Q: A loop tyrosine sits in the middle of a site on the UPF0047 protein from Agaricomycetes. What does a nanobody need to grip it and its neighbours?

The target is: MILLHDIARHKRPITLVLDIIPGLITLRDHSSTTMPWQKVITLERRSKGCHLVTDEILPQISEGLRQTPVGILHLFIQHTSAALTVNENYDPDVRTDMSMALDRIVPESMPWLHTDEGPDDSVSHTKTSLIGPSLHIPITNNRLNLGTWQGIYLAEFRHAPHSRRVVCTILP

The starting nanobody is: QVQLVESGGGLVQAEGSLRLSCLVSGDISDRYFMGWYRQAPGKQREFVARIFDDDRTEYADSVRGRFTISKDNSKKTLYLQMGSLQPEDTAVYYCRLLSEDNYWGQGTQVTVSS

A model of the two together, with the target as the first chain:
């Protein structure tokens, strides 16, 4: 079957061929036949803090990146007490400061009603909604199109170590 | 432009030690980090250790206490001192520099025999 590019050059490519179906030879756009890709990953156990997880995620989505010159990576954390964001991948103080600031905005000392799972659970739920459970990251040249100093953060709000599941979807 | 060349890999017995080096050629900016990553056969590349321009360090849990990352600015060389090596540490080890751009070396093989 003739590709649009080949037809534009009109070397007949093909031609020439042949599903001249009632109507016209239909042009195929190979980029439109690329399927979405998806995988659920489990991040390593981590305690409370903002953690750089770019280098843990990238190898696990490499198959989807290889098939996707241009697209979008969507990440969705399947939890209510941890969040995902993009922030600085260089200065560790940024991660420390972010955790401290969120604790001041959403302190454990507020009169929380949801208390059955310990003092850090209710604040974690609210922080998760403030940050958000998902990211959209552009893909260009089969790579995440992050700025040099941008990394993917797992914001873990619980003190006890947890392994968090993330749904990784690549849309062409 | 920047190039990274790893050396110091080889075959070593379990519980042994090895020191990897990564020579940096070219100019780098003031703000950067360097690190070591590894890839075992059939597995994903994983983070091992990184060191920042201000000498702060981070380690993967699997190597903390056994490996030490360091750098020598005058020699433009990154090091990884690996101790208490186990067969699970067998991998190709890659040097990385992140500055204005992201640079990787070609890798050096480390094989730990039982």
């Amino acid at each position: 079957m003739i590709l649009l590019h080949d037809i534009a050059r009109h070397k007949r490519p093909i031609t020439l061929v042949l599903d001249i179906i009632p109507g016209l030879i239909t042009l195929r756009d190979h980029s439109s036949t690329t399927m979405p890709w998806q995988k659920v990953i489990t991040l390593e156990r981590r305690s409370k803090g903002c953690h750089l997880v770019t280098d843990e995620i990238l190898p696990q989505i490499s198959e989807g990146l290889r098939q996707t010159p241009v697209g979008i990576l969507h990440l969705f954390i399947q939890h209510t007490s941890a969040a995902l964001t993009v922030n600085e991948n260089y200065d560790p103080d940024v991660r420390t400061d972010m955790s401290m600031a969120l604790d001041r905005i959403v302190p454990e000392s507020m009169p929380w009603l949801h208390t059955d799972e310990g003092p850090d659970d209710s604040v974690s739920h609210t922080k998760t909604s403030l940050i958000g459970p998902s990211l959209h990251i552009p893909i260009t040249n089969n790579r995440l199109n992050l700025g040099t100093w941008q990394g993917i953060y797992l914001a873990e709000f619980r003190h006890a170590p947890h392994s968090r599941r993330v749904v990784c979807t690549i849309l062409p | 432009q920047v190039q990274l060349v790893e050396s110091g890999g080889g075959l070593v017995q379990a519980e042994g030690s090895l020191r990897l080096s990564c020579l940096v050629s070219g100019d780098i900016s003031d703000r950067y980090f360097m690190g070591w990553y590894r890839q075992a056969p059939g597995k994903q590349r994983e983070f091992v250790a990184r060191i920042f321009d201000d000498d702060r360090t981070e380690y993967a849990d699997s190597v903390r206490g056994r490996f030490t990352i360091s750098k020598d600015n005058s020699k433009k060389t990154l090091y990884l001192q690996m101790g208490s090596l186990q067969p699970e540490d067998t991998a190709v080890y890659y040097c990385r520099l992140l500055s204005e751009d992201n640079y990787w070396g070609q890798g050096t093989q480390v094989t730990v025999s039982s």

A: The structures here are predicted, and each effect on binding is computed from them, not measured. Numbering each chain sequentially, that tyrosine is target Y90, and binder R31, F52 and D53 lie against it. Each variant makes its swaps in the parent sequence, meaning the best binder so far.

Q: Binder R56 and E58 form salt bridges with target D91 and R95, respectively. What do R56V and E58Q do?

A: The variant is predicted to bind worse, and it has no reliable pose. Both swaps remove a charge that complements the target, which may be the cost.

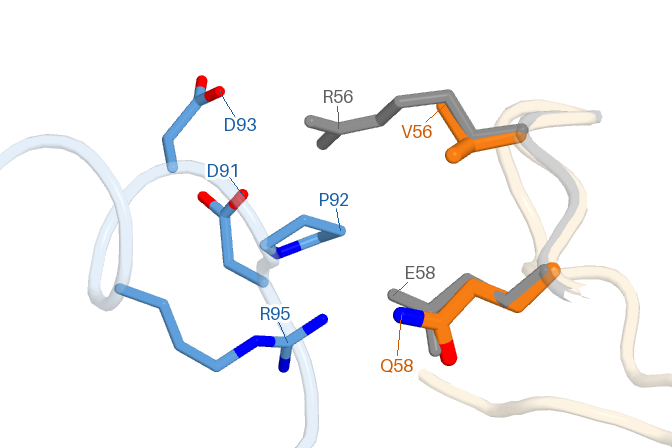
R56V and E58Q are overlaid on the parent pose, with old side chains gray, new ones orange, and target D91, P92, D93 and R95 blue. Only one of the repeated predictions is pictured each time, with dashes for its possible hydrogen bonds; the text counts only contacts that most of the models share.

Q: Binder R31 pairs with target E88 and rests on Y90 and W149, while binder R96 pairs with target D55. How about R31K with R96P?

A: Predicted binding is weaker, with the placement uncertain. Lysine keeps its charge, but proline cannot form a salt bridge and may distort the base of CDR3.

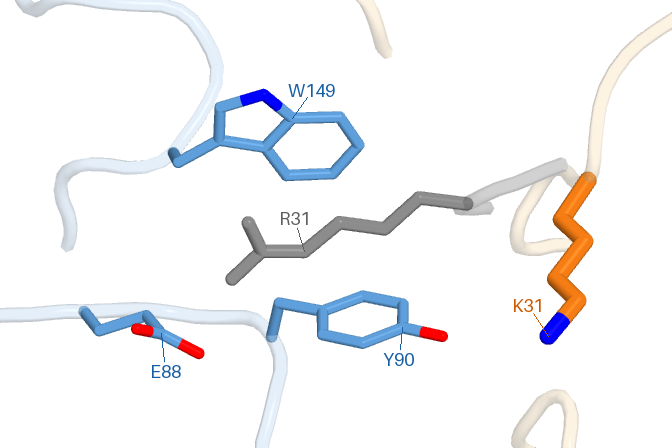
R31K is overlaid on the parent pose beside target E88, Y90 and W149.

Q: R96V also replaces the partner of target D55, and L98Q changes a leucine lying against target T148 and W149. What happens together?

A: They are predicted to destabilize the complex. New contacts are unclear, but losing either the charge or the nonpolar packing could hurt.

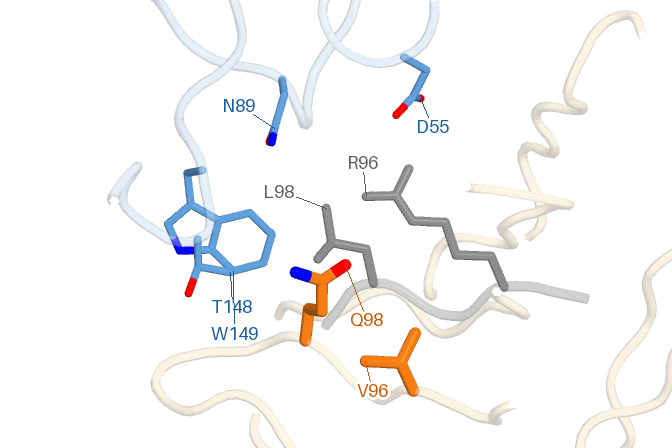
L98Q and R96V are shown with target D55, N89, T148 and W149.

Q: Binder D53 touches and hydrogen-bonds to target Y90, and binder E58 pairs with target R95. What of D53E with E58R?

A: This variant is predicted to bind worse, and no dependable pose emerges. Arginine may repel target R95, while the longer glutamate may misplace the hydrogen bond.

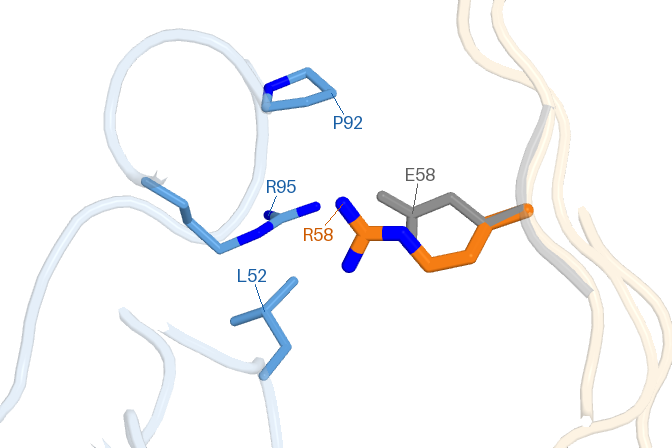
E58R is laid onto the parent pose near target L52, P92 and R95.

Q: Suppose R31Q and R96N replace the arginines paired with target E88 and D55?

A: Predicted binding is weaker, and the contacts cannot be assigned. Amides can hydrogen-bond but carry no charge, so they probably attract those acids less.

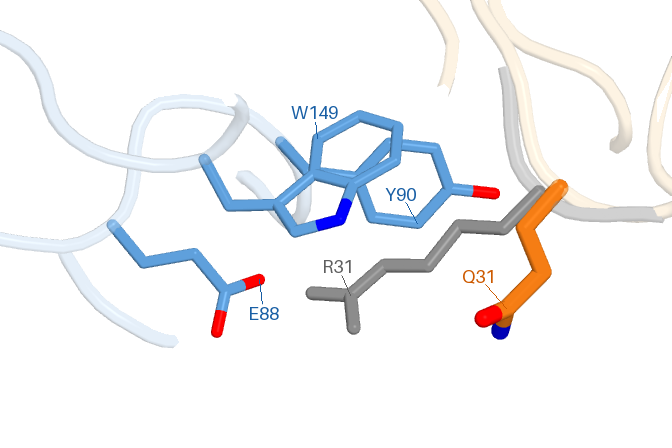
R31Q appears on the parent pose with target E88, Y90 and W149.

Q: Binder Y32 only grazes target Y90 and W149, and binder R56 pairs with target D91. How do Y32F and R56Y fare?

A: The pair is predicted to destabilize the complex, leaving its geometry uncertain. Losing the salt bridge seems costlier than losing a peripheral hydroxyl, though neither swap is tested alone.

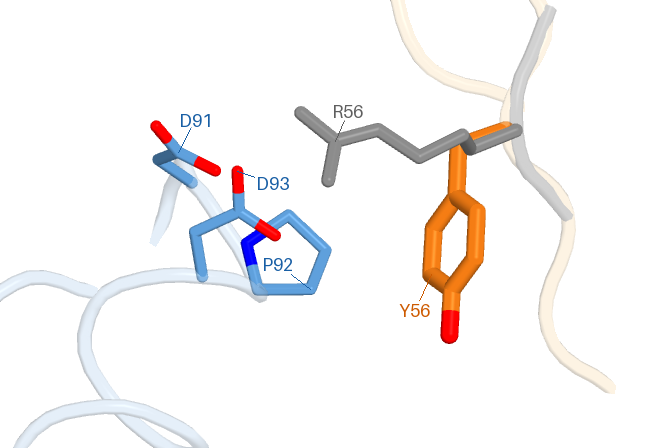
R56Y is overlaid on the parent pose near target D91, P92 and D93.

Q: What about E58Y and L98H, putting rings where the binder meets target R95 and the T148 and W149 patch?

A: The variant is predicted to bind worse. Its pose is unresolved, but tyrosine gives up the negative charge, and histidine may cover the patch poorly.

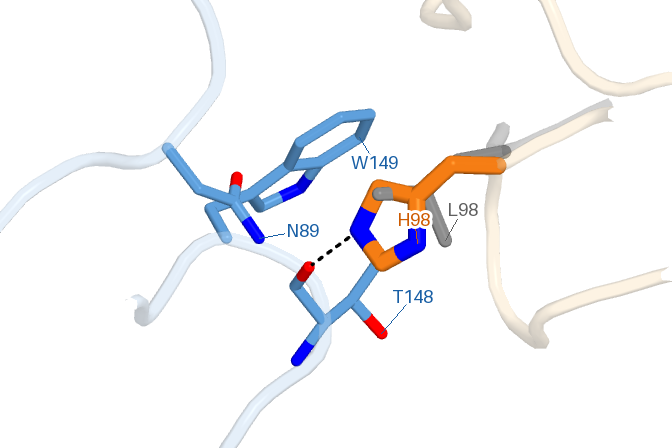
L98H is shown beside target N89, T148 and W149.

Q: And R31I with E58R, changing the partners of target E88 and R95?

A: Weaker binding is predicted, without a trustworthy placement. Branched isoleucine may fit badly against the target's rings, and arginine would bring like charges together.

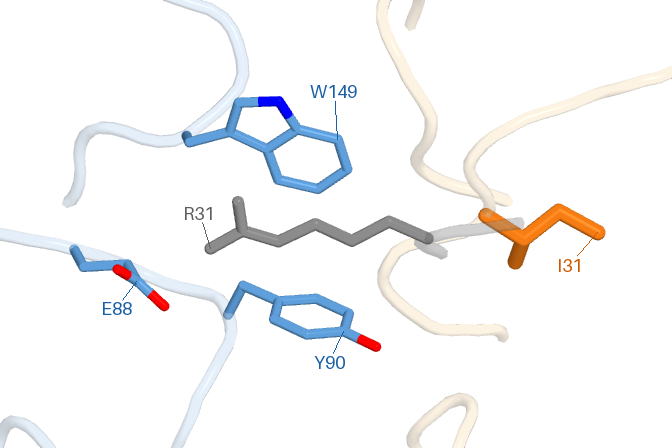
R31I is laid onto the parent pose with target E88, Y90 and W149.

Q: Binder F52 lies against target Y90 and P92, and binder R31 also touches that tyrosine. What do R31Y and F52N give?

A: They are predicted to destabilize the complex. No contacts are firm enough to explain why, though small, polar asparagine offers less packing surface than phenylalanine.

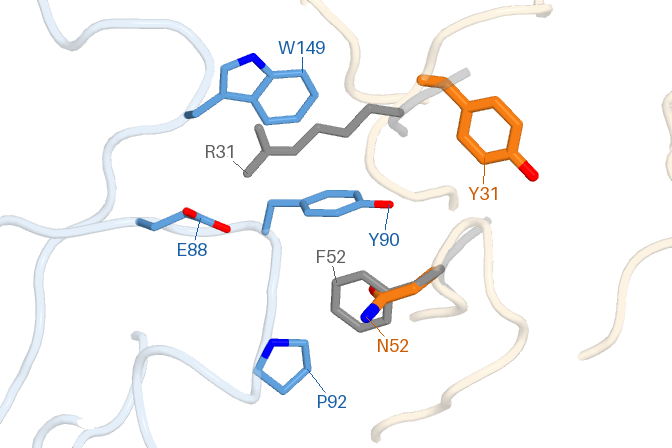
R31Y and F52N appear on the parent pose with target E88, Y90, P92 and W149.

Q: R31N and D53T both alter residues touching target Y90. How does that variant compare?

A: It is predicted to bind worse, so the starting design remains the parent sequence. The pose is doubtful, but asparagine may lack reach, and threonine may miss the hydrogen bond.

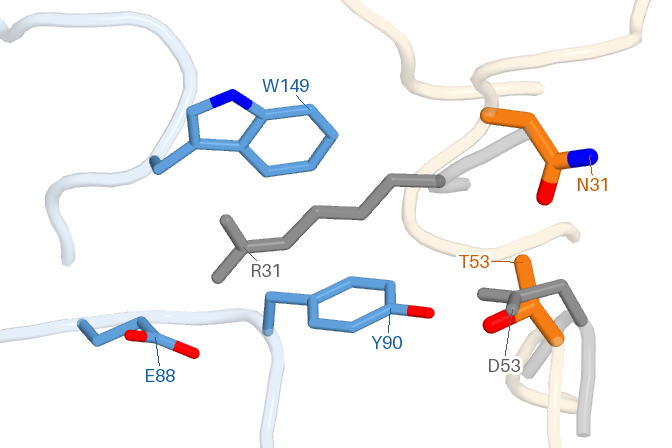
R31N and D53T are overlaid on the parent pose near target E88, Y90 and W149.

Q: What about R31K with F52M, where the arginine meets target E88, Y90 and W149, and the phenylalanine meets target Y90 and P92?

A: Predicted binding is stronger, and both swaps enter the parent sequence. Binder K31 loses the salt bridge but still lies along target Y90 and W149, while binder M52 keeps the packing against target Y90 and P92. Binder R50 now hydrogen-bonds to the backbone of target N89 and Y90, although it also nears the like charge of target R95.

Flexible methionine may let CDR2 settle against the loop, but neither swap can take sole credit. Since lysine is tolerated here, proline looks the likelier problem in the earlier R31K and R96P variant.

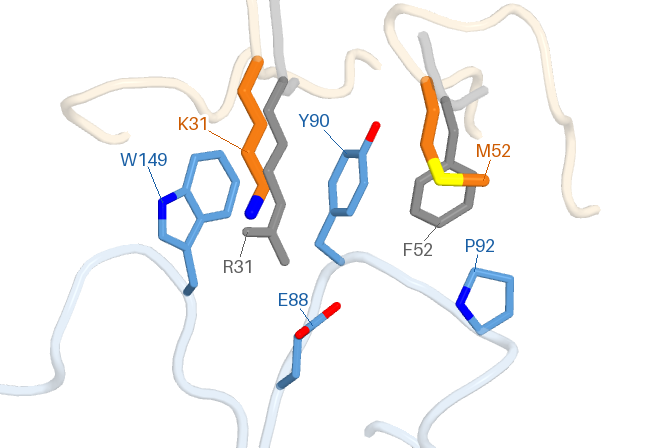
R31K and F52M are shown with target E88, Y90, P92 and W149.

Q: Binder F33 just brushes target N89 and Y90. What if F33W accompanies M52Y, at the contact with target Y90 and P92?

A: The variant is predicted to bind far worse than the new parent sequence. It has no credible pose; perhaps the larger rings crowd the target loop.

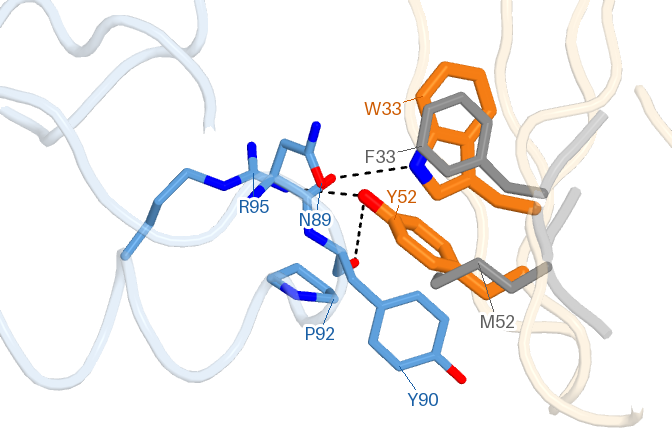
M52Y and F33W are shown with target N89, Y90, P92 and R95.

Q: How about M52Q at that same packing contact, with E58R opposite target R95?

A: Predicted binding is much weaker, and the arrangement is uncertain. Glutamine resembles methionine in length but is polar, so poorer packing may compound charge repulsion.

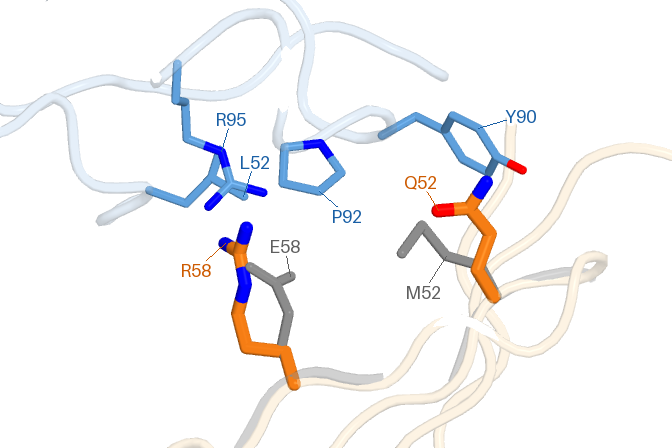
M52Q and E58R are laid onto the parent pose near target L52, Y90, P92 and R95.

Q: D53Y and E58Y replace the acids that hydrogen-bond to target Y90 and pair with target R95. What follows?

A: They are predicted to destabilize the complex greatly. New contacts cannot be read reliably, but bulky neutral rings probably substitute poorly for those carboxylates.

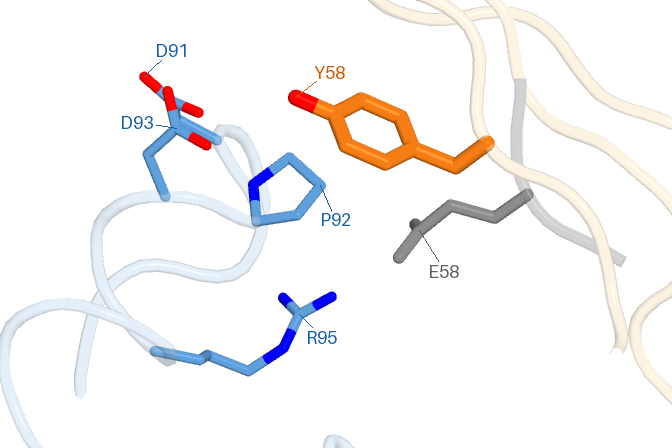
E58Y is shown with target D91, P92, D93 and R95.

Q: Binder K31 rests on target Y90 and W149. What does K31F do alongside E58R, at the bridge to target R95?

A: Much weaker binding is predicted, with no settled pose. The charge reversal could account for that, so phenylalanine's own effect is unknown.

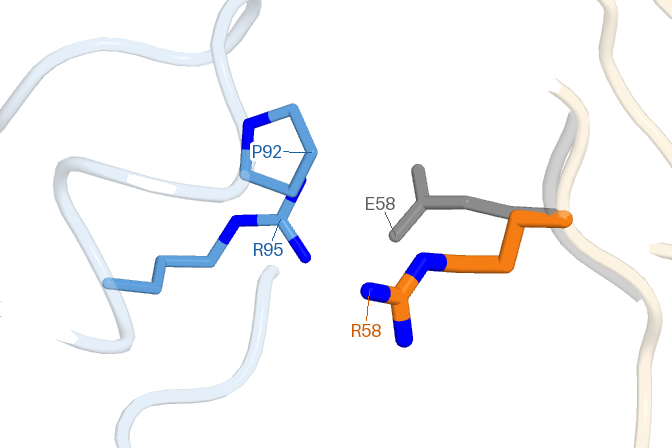
E58R appears on the parent pose beside target P92 and R95.

Q: Binder R50 hydrogen-bonds to the backbone of target N89 and Y90, and binder D53 to target Y90. What about R50K with D53Y?

A: This variant is predicted to bind far worse. Its contacts are uncertain, but lysine lacks arginine's broad hydrogen-bonding tip, and tyrosine may not fit where aspartate does.

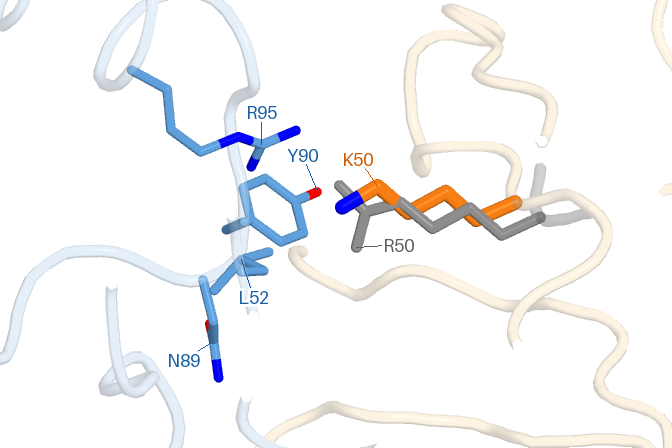
R50K is shown with target L52, N89, Y90 and R95.

Q: And K31I with E58R, changing the contact with target Y90 and W149 and the bridge to target R95?

A: Predicted binding is far weaker, again without a dependable placement. Every variant carrying E58R loses ground, which fits repulsion from target R95, although that swap never appears alone.

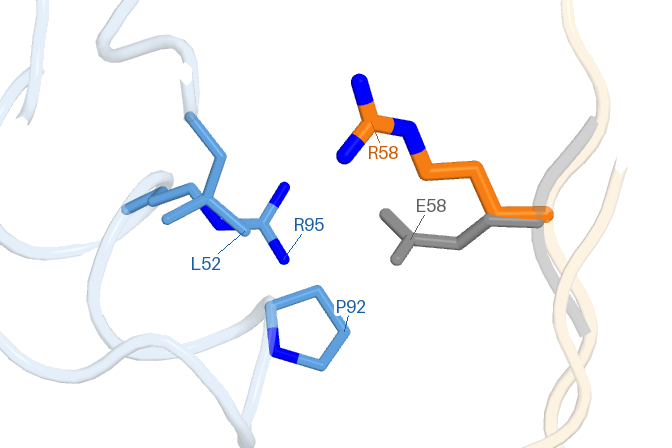
E58R is overlaid on the parent pose with target L52, P92 and R95.

Q: In the parent sequence, L98 lies against target T148, and binder S99 only skims target T148 and W149. What do L98Y and S99G do?

A: The variant is predicted to bind far better, and both swaps are kept. Binder Y98 packs against target T148 and W149, and hydrogen-bonds to target N89 and the T148 backbone. Binder G99 still makes little contact, and binder Y37 loses its packing against target D55 while keeping the hydrogen bond.

Tyrosine probably suits this patch because it combines a broad ring with a polar tip. Glycine may help CDR3 bend to place it, so the gain belongs to the pair.

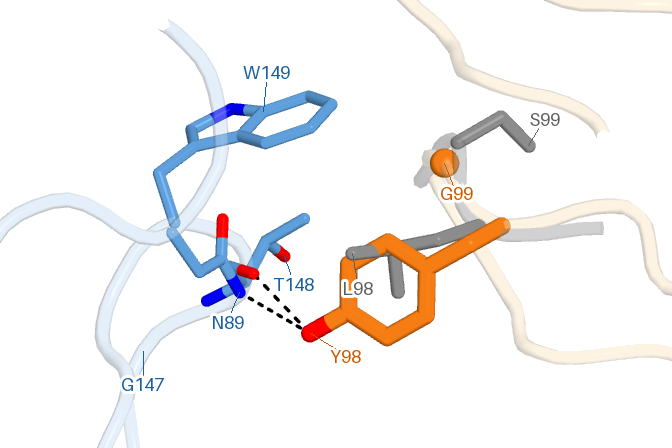
L98Y and S99G are shown with target N89, G147, T148 and W149.

Q: Which design is best overall?

A: The one carrying R31K, F52M, L98Y and S99G. It is predicted to bind far better than the start, with moderate confidence in the modelled interface.

Its sequence is: QVQLVESGGGLVQAEGSLRLSCLVSGDISDKYFMGWYRQAPGKQREFVARIMDDDRTEYADSVRGRFTISKDNSKKTLYLQMGSLQPEDTAVYYCRLYGEDNYWGQGTQVTVSS

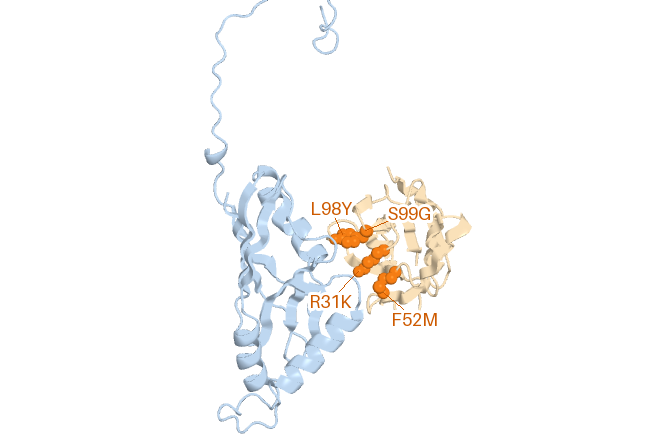
The whole final complex shows the target pale blue, the binder pale orange, and side chains differing from the start as orange spheres.

Q: What does this target want from a binder?

A: The predictions favor close packing around target Y90, P92 and W149, supported by hydrogen bonds. On the binder, that means flexible K31 and M52, aromatic Y98 beside G99, and R50 and D53 bonding to the target's Y90 loop.

They also favor complementary charges around that core: binder R56 for target D91 and D93, binder E58 for target R95, and binder R96, helped by Y37, for target D55. The salt bridge to target E88 appears dispensable.

They disfavor variants that remove or reverse the charge at binder 56, 58 or 96, put a polar amide at 52, replace D53, or enlarge 33 and 52 together. Because all the swaps come in pairs, each preference at a single position remains an inference.